# Designing a nanobody against a MIP18 family-like protein

The target is a MIP18 family-like domain-containing protein from Secundilactobacillus, and the binder is a 117-residue nanobody (VHH).

Target sequence: MTDETLLKAIQDQLQTVYEPQLMVDVYNLGLIYDITVAAGHCYITMTLPSMGCGCVPQVTDNVQQVCNQVDGISQTTVAVVWQPAWTPAKMNRIARITMQTNRG

Starting nanobody: QVQLVESGGGLVQSGDSLRLSCTASGRPVRDLVMGWYRQAPGKRRELVADINVDGDIYYADSVKGRFTISRDNTKDTVYLQMNSLKPEDTAVYYCNAFALDTMDTYWGKGTQVTVSS

Predicted structure:
């Protein structure tokens, strides 16, 4: 399995983990700052939109679980960082369209 | 608040060209994700093209190569040049703006484009 193929599989799994306040997945929101794989160990560096969310343990556990499902990954470490702070500018087009389809 | 006014729609023949314009007020277009959506009768509204604040451009596969989105930041105007029009391009075309700092969305009232065979 190529590094690119493994990375793609991890990215696909991350799209199944939702941020509960925005109801968009953590990957398309731009909450994943780094993905590194070494010797079957996946290292995720990520953030959340607000430090005040009580959802950090649930989201990080979910990230760990879905990344561990990828063939070739035996364990996953998730690090949550608050710098740089997340802004909506980090969203990709999919997340932005999801936000836009809800009219206020 | 951002207000969007579209113009340039109309009735044309298959193979013709049209140029849509959208003028924004309330915020500079350089600070907004500007785009065009369309909605045909009985169908969902779909993204046609957009320009991100950094100038990155997206086109739907169905219009790629035929449509060109552009913006003029000095006039706060976004354009959609539509070439080689087909009957399937018939729809109401909506200008859209998304403010990244507030996550607010703004829509124009739409302009009808009708393409006869």

The site is a largely helical stretch near the target's C-terminus, offering charged Arg93 and Arg96, polar Gln100, and a nonpolar patch around Leu22, Pro88, Met91 and Met99. Residues are numbered sequentially along each chain, not by an antibody scheme. All structures and binding outcomes here are computed, and none is measured in a laboratory.

Each variant mutates the incumbent, the best nanobody so far, and is compared with it.

## The CDR loops along the target helix

Q: Where does the Val33Asp, Tyr58Glu, Met103Val variant stand relative to the incumbent?

A: About level in predicted binding, so the starting design stays. Binder Val33 (CDR1) and Tyr58 (CDR2) rest against target Arg96 and Arg93 respectively, and their acidic replacements form salt bridges with those arginines. However, binder Asp50 loses its bridge to target Arg96, binder Tyr37 loses its hydrogen bond to target Gln100, and the shorter Val103 in CDR3 keeps target Pro88 and Met99 but misses Leu22. Gains and losses may cancel.

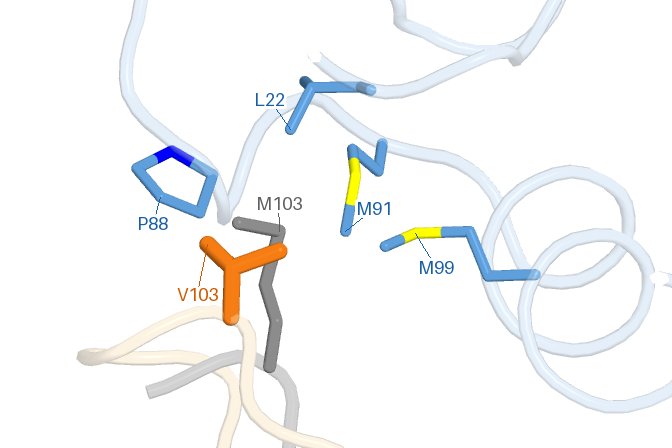
Met103Val beside target Leu22, Pro88, Met91 and Met99, with the old side chain gray, the new one orange and target residues blue. Throughout, dashed lines are the polar contacts of just the one model drawn; some don't hold up in repeat predictions, and the text doesn't count them.

Q: Will the target be bound less tightly after Val33Thr, Asn96His and Met103Gly?

A: Yes, less tightly by prediction, and the variant has no reliable placement. Glycine removes the side chain that lies on the target's nonpolar patch, while histidine may disturb the hydrogen bond from binder Asn96 (CDR3) to target Gln100.

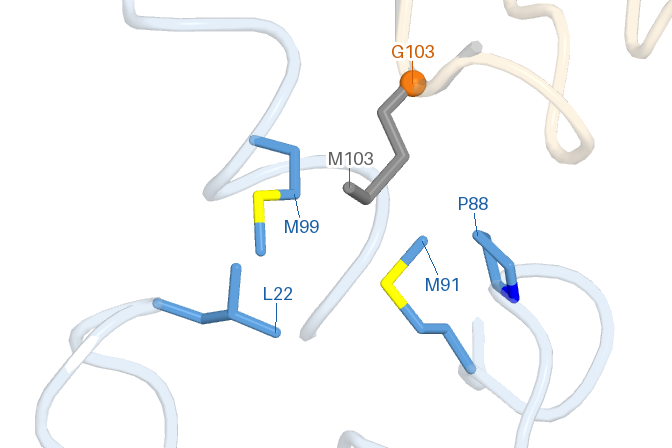
Met103Gly laid onto the earlier design's pose, near target Leu22, Pro88, Met91 and Met99.

Q: Is binding preserved with Val33Tyr, Phe98Tyr and Met103Trp?

A: No, it is predicted to fall, and the pose is uncertain. Binder Phe98 in CDR3 sits among target Met91, Arg96, Met99 and Gln100. Adding a hydroxyl there and large rings at the other positions could crowd the interface.

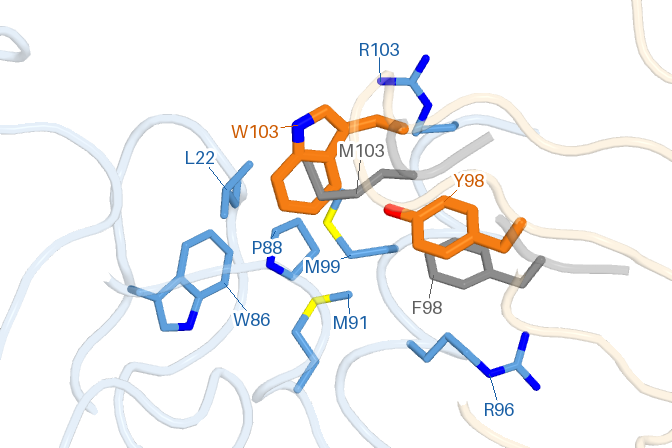
Met103Trp and Phe98Tyr with target residues including Leu22, Trp86, Met91 and Met99.

Q: Should Val33Leu, Tyr58Asp and Phe98Trp be avoided?

A: As a set, yes: modelled binding drops. Aspartate suits target Arg93 in charge but gives up the tyrosine ring, and tryptophan may overfill the space of binder Phe98. Without a dependable pose, these remain guesses.

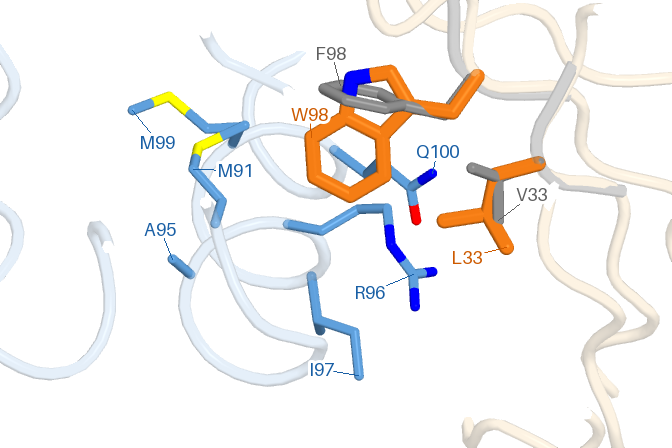
Phe98Trp and Val33Leu laid onto the earlier design's pose, near target Met91, Arg96, Met99 and Gln100.

## CDR2 and the middle of CDR3

Q: Are Asp50Glu, Tyr58Arg and Phe98Met worth making?

A: Probably not; binding is predicted to weaken, with the arrangement unresolved. Glutamate lengthens the CDR2 side chain that pairs with target Arg96, the new arginine could repel target Arg93, and methionine lacks the flat ring of binder Phe98.

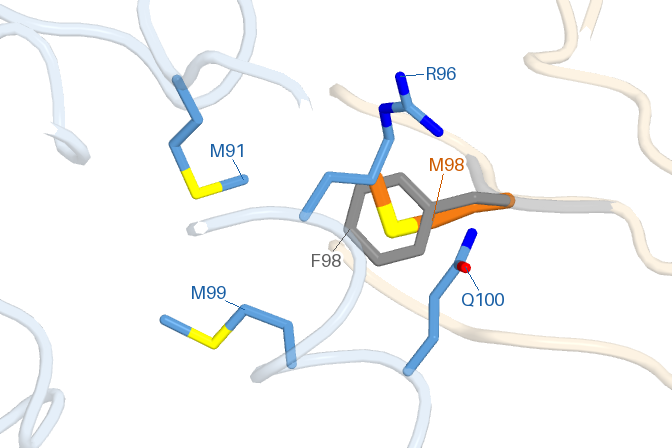
Phe98Met laid onto the earlier design's pose, among target Met91, Arg96, Met99 and Gln100.

Q: How do Asp50Tyr, Asn96Lys and Phe98Tyr look for binding?

A: Poor; computed binding deteriorates and no clear pose emerges. Tyrosine cannot replace the salt bridge from binder Asp50 to target Arg96, and lysine brings positive charge toward an already basic helix. Either could contribute.

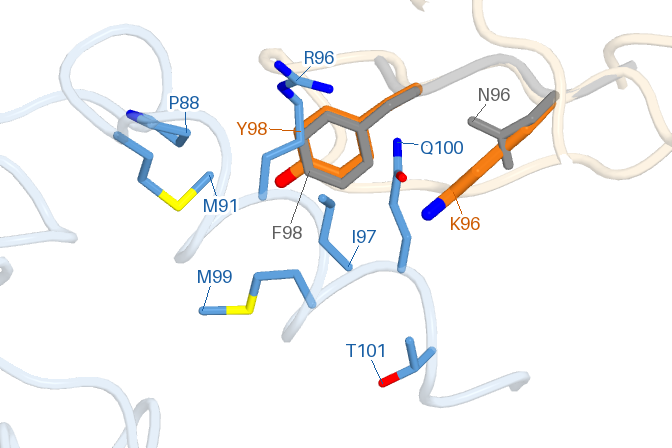
Phe98Tyr and Asn96Lys laid onto the earlier design's pose, near target Met91, Arg96, Gln100 and Thr101.

Q: Where do Asp56Leu, Phe98Trp and Leu100Tyr leave the nanobody?

A: Behind the incumbent in predicted binding, and without a trustworthy pose. Binder Asp56 (CDR2) has no consistent contact to lose, while Leu100 (CDR3) lies against target Pro88 and Ala89. Enlarging two contacting CDR3 residues may spoil the fit.

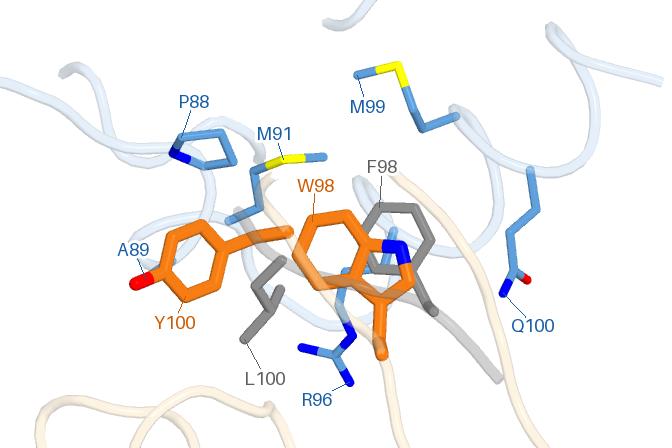
Phe98Trp and Leu100Tyr with target Pro88, Ala89, Met91 and Arg96.

Q: Do Asp56Ala, Phe98Asp and Met103Arg loosen the hold on the target?

A: Yes, a weaker hold is expected, and the placement is doubtful. Two hydrophobic binder residues that touch target Met99 become charged, and burying charges on that patch would plausibly be costly.

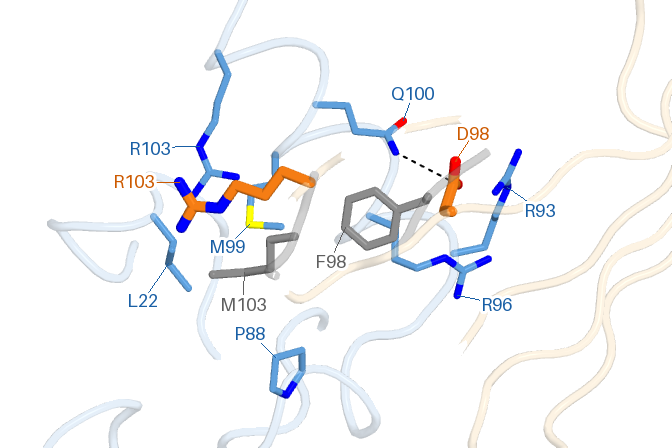
Met103Arg and Phe98Asp with target residues including Leu22, Pro88, Arg96 and Met99.

## CDR3 and the nonpolar patch

Q: Does binding survive Met103Leu alone?

A: Yes, predicted binding is essentially preserved, and the incumbent stays. Leucine has roughly methionine's size and greasiness, which could suit target Leu22, Pro88 and Met99. The pose is uncertain, though, so those contacts cannot be confirmed.

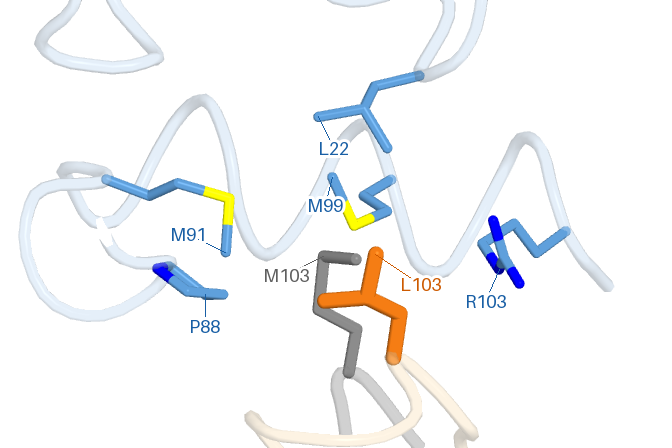
Met103Leu near target Leu22, Pro88, Met91, Met99 and Arg103.

Q: Should one steer clear of Val33Met, Tyr58Ser and Leu100Asn?

A: Together, yes; predicted binding declines, with no settled pose. Serine removes the ring beside target Arg93, and asparagine puts a polar group by target Pro88 and Ala89. Lost nonpolar contact is one possible cause.

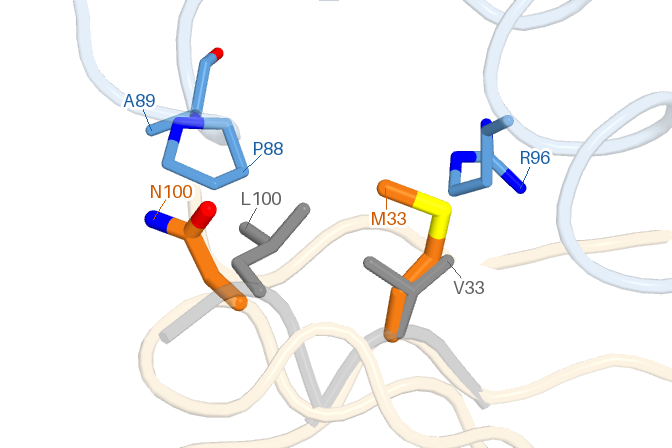
Leu100Asn and Val33Met laid onto the earlier design's pose, near target Pro88, Ala89 and Arg96.

Q: Would Asp50Trp, Phe98Gln and Thr105Tyr pay off?

A: Probably not; weaker binding is predicted, and the geometry is unclear. The binder gives up its acidic partner for target Arg96 and the Phe98 ring, while a bulky tyrosine replaces the small CDR3 threonine against target Gln100.

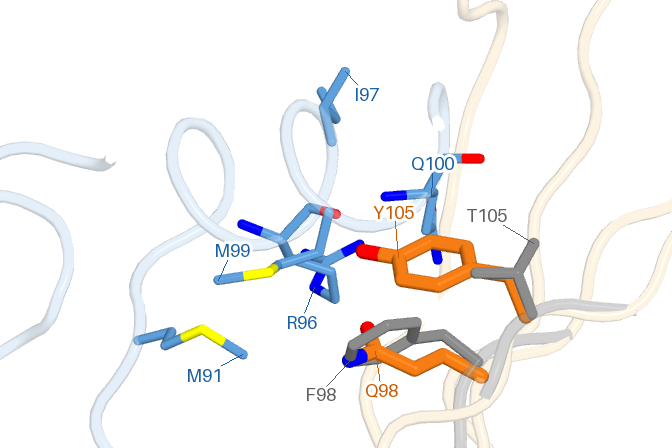
Phe98Gln and Thr105Tyr laid onto the earlier design's pose, near target Met91, Arg96, Met99 and Gln100.

## Around the target's arginines and methionines

Q: What is the outlook for Val33Arg, Tyr58Phe and Asn96Thr?

A: Poor; modelled binding worsens and the pose is unreliable. Phenylalanine keeps a ring for target Arg93, but the new arginine could repel target Arg96, and threonine may not reach target Gln100.

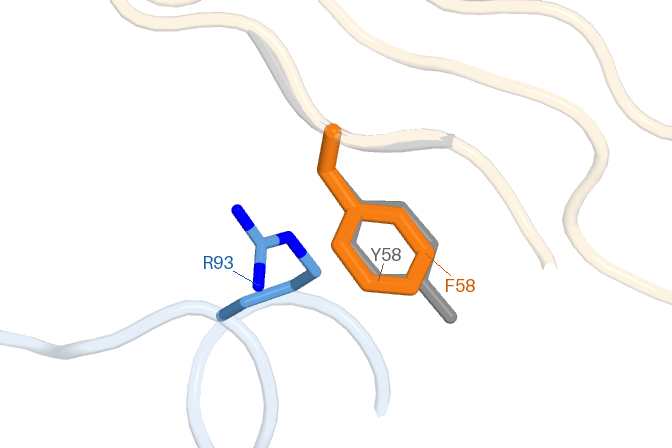
Tyr58Phe laid onto the earlier design's pose, beside target Arg93.

Q: How does Tyr58Glu alone compare with the incumbent?

A: It falls behind in predicted binding, with no credible pose. The same glutamate bridges to target Arg93 in the first variant, so its companions there may have compensated. Opposite charge alone seems not to guarantee a gain.

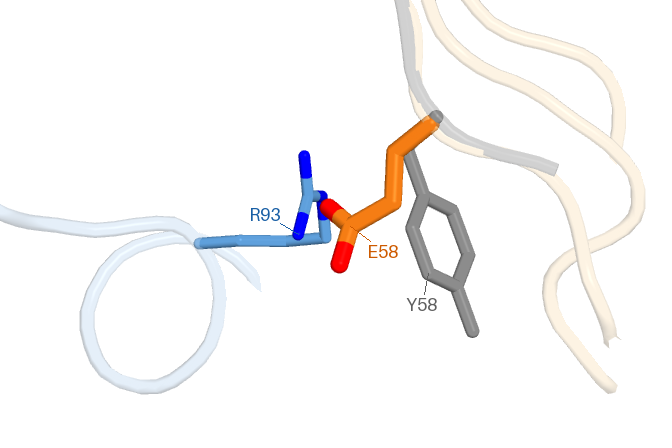
Tyr58Glu laid onto the earlier design's pose, beside target Arg93.

Q: Will binding be weaker after Phe98Leu, Met103Phe and Thr105Gly?

A: Yes, weaker by prediction, and the docking is ambiguous. Binder positions 98 and 103 stay hydrophobic but change shape, and glycine removes the side chain touching target Gln100. Greasiness may be insufficient without a matching shape.

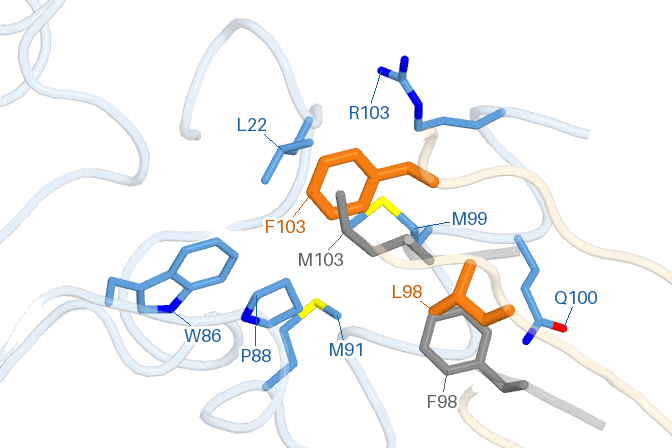
Met103Phe and Phe98Leu with target residues including Leu22, Trp86, Met91 and Met99.

Q: Is binding retained in the Asn52Glu variant?

A: Retained and improved, the prediction says, making this the new incumbent. Binder Asn52 in CDR2 has no steady contact, whereas the longer, negative glutamate lies along target Arg93 and forms salt bridges with Arg93 and Arg96. That pairing apparently outweighs the losses, which include the binder's Tyr37 hydrogen bond to target Gln100 and its Phe98 contact with target Met99.

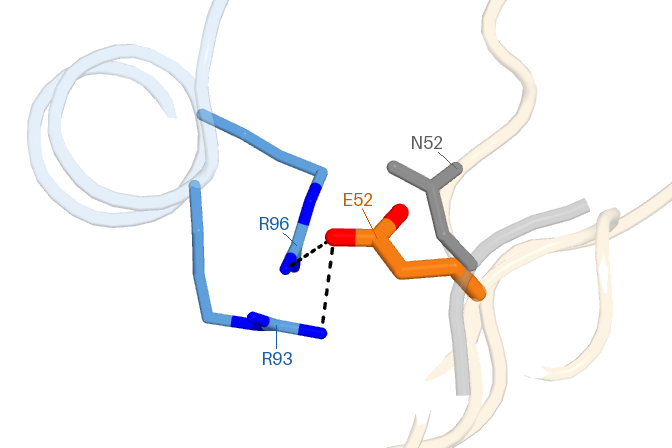
Asn52Glu with target Arg93 and Arg96.

## The CDR3 tip and CDR2

Q: Should Asp104Ser be avoided?

A: Not necessarily; it is predicted to be neutral, and the Asn52Glu design remains the incumbent. Neither side chain at this CDR3 position consistently touches the target, which fits the result.

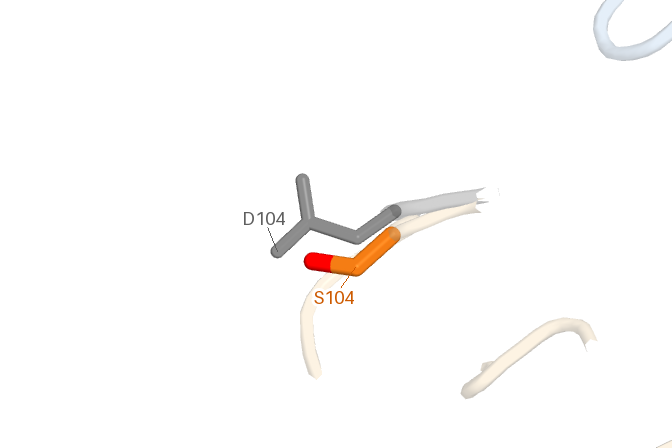
Asp104Ser, with no target residue close enough to be drawn.

Q: Is it worth combining Tyr58Asn, Met103Leu and Asp104Ser?

A: Probably, yes. A large gain in binding is predicted, and all three mutations join the incumbent. Binder Asn58 keeps the contact with target Arg93. Binder Leu103 keeps target Pro88, lets go of Met91 and Met99, and gains a backbone hydrogen bond to target Arg103, which binder Ser104 just grazes.

Elsewhere, binder Tyr37 settles against target Gln100 and Thr101, and binder Asp56 gains a backbone hydrogen bond with target Arg93. Binder Val33 and Asp50 lose touch with target Arg96. The nanobody seems to reseat slightly, but no single mutation can take credit: Met103Leu and Asp104Ser are each neutral alone, the former on the starting design, and Tyr58Asn is never isolated.

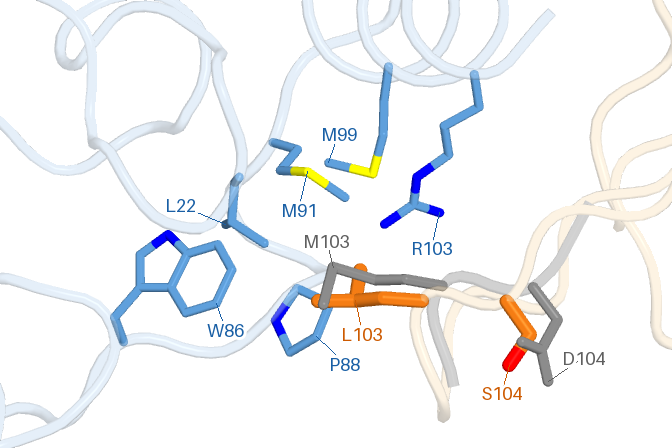
Met103Leu and Asp104Ser with target residues including Pro88, Met91, Met99 and Arg103.

Q: How do Val53Arg, Leu100Val and Thr102Ser look?

A: Promising: predicted binding improves, and all three are kept. The smaller binder Val100 holds on to target Pro88 but no longer reaches target Arg96, and binder Leu103 regains target Met99. Binder positions 53 (CDR2) and 102 (CDR3) make no steady contact before or after, so the contacts do not clearly explain the gain.

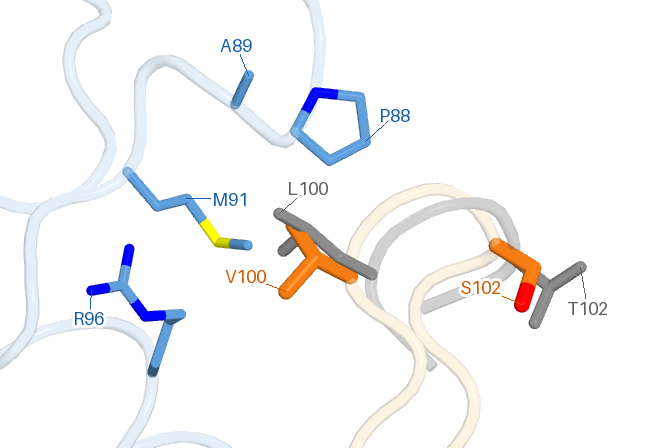
Leu100Val and Thr102Ser near target Pro88, Ala89, Met91 and Arg96.

## What the target wants

The best design carries Asn52Glu, Val53Arg, Tyr58Asn, Leu100Val, Thr102Ser, Met103Leu and Asp104Ser. Its interface is confidently modelled, and its predicted binding is far better than at the start.

Final nanobody: QVQLVESGGGLVQSGDSLRLSCTASGRPVRDLVMGWYRQAPGKRRELVADIERDGDINYADSVKGRFTISRDNTKDTVYLQMNSLKPEDTAVYYCNAFAVDSLSTYWGKGTQVTVSS

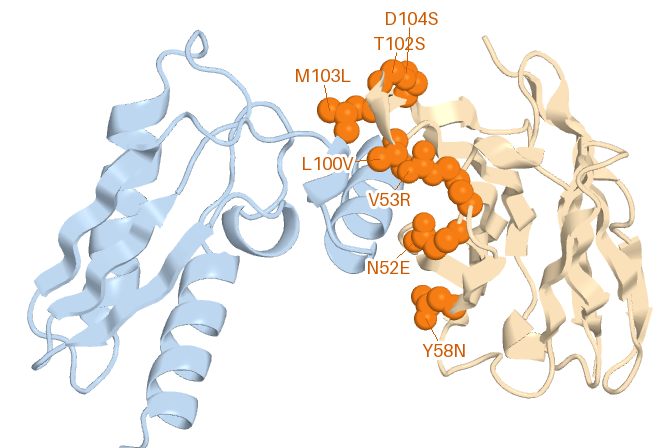
The whole final complex, with the target pale blue, the binder pale orange and side chains that differ from the start as orange spheres.

The predictions favor an acidic CDR2 facing the target's arginines. Binder Glu52, the one mutation shown to help by itself, bridges target Arg93 and Arg96, while binder Asp50 and Asp56 also pair with Arg93. Beside them, neutral Asn58 appears sufficient.

For the target's nonpolar patch, they favor Phe98 with medium-sized aliphatic residues, Val100 and Leu103, in CDR3. Every variant replacing binder Phe98 fares worse, though always alongside other mutations.

Around target Gln100, the favored design keeps small polar partners: binder Asn96 and Thr105 hydrogen bond to it, and Thr105 also to target Arg103. The binder's framework supplies further contact through Tyr37, Arg45, Leu47 and Trp107.

The predictions disfavor combinations that remove the acid at binder position 50, put positive charge at 33, 58 or 96, or place large rings or charges at 103. They also disfavor Tyr58Glu alone on the starting design, so an added acid seems to need the right position.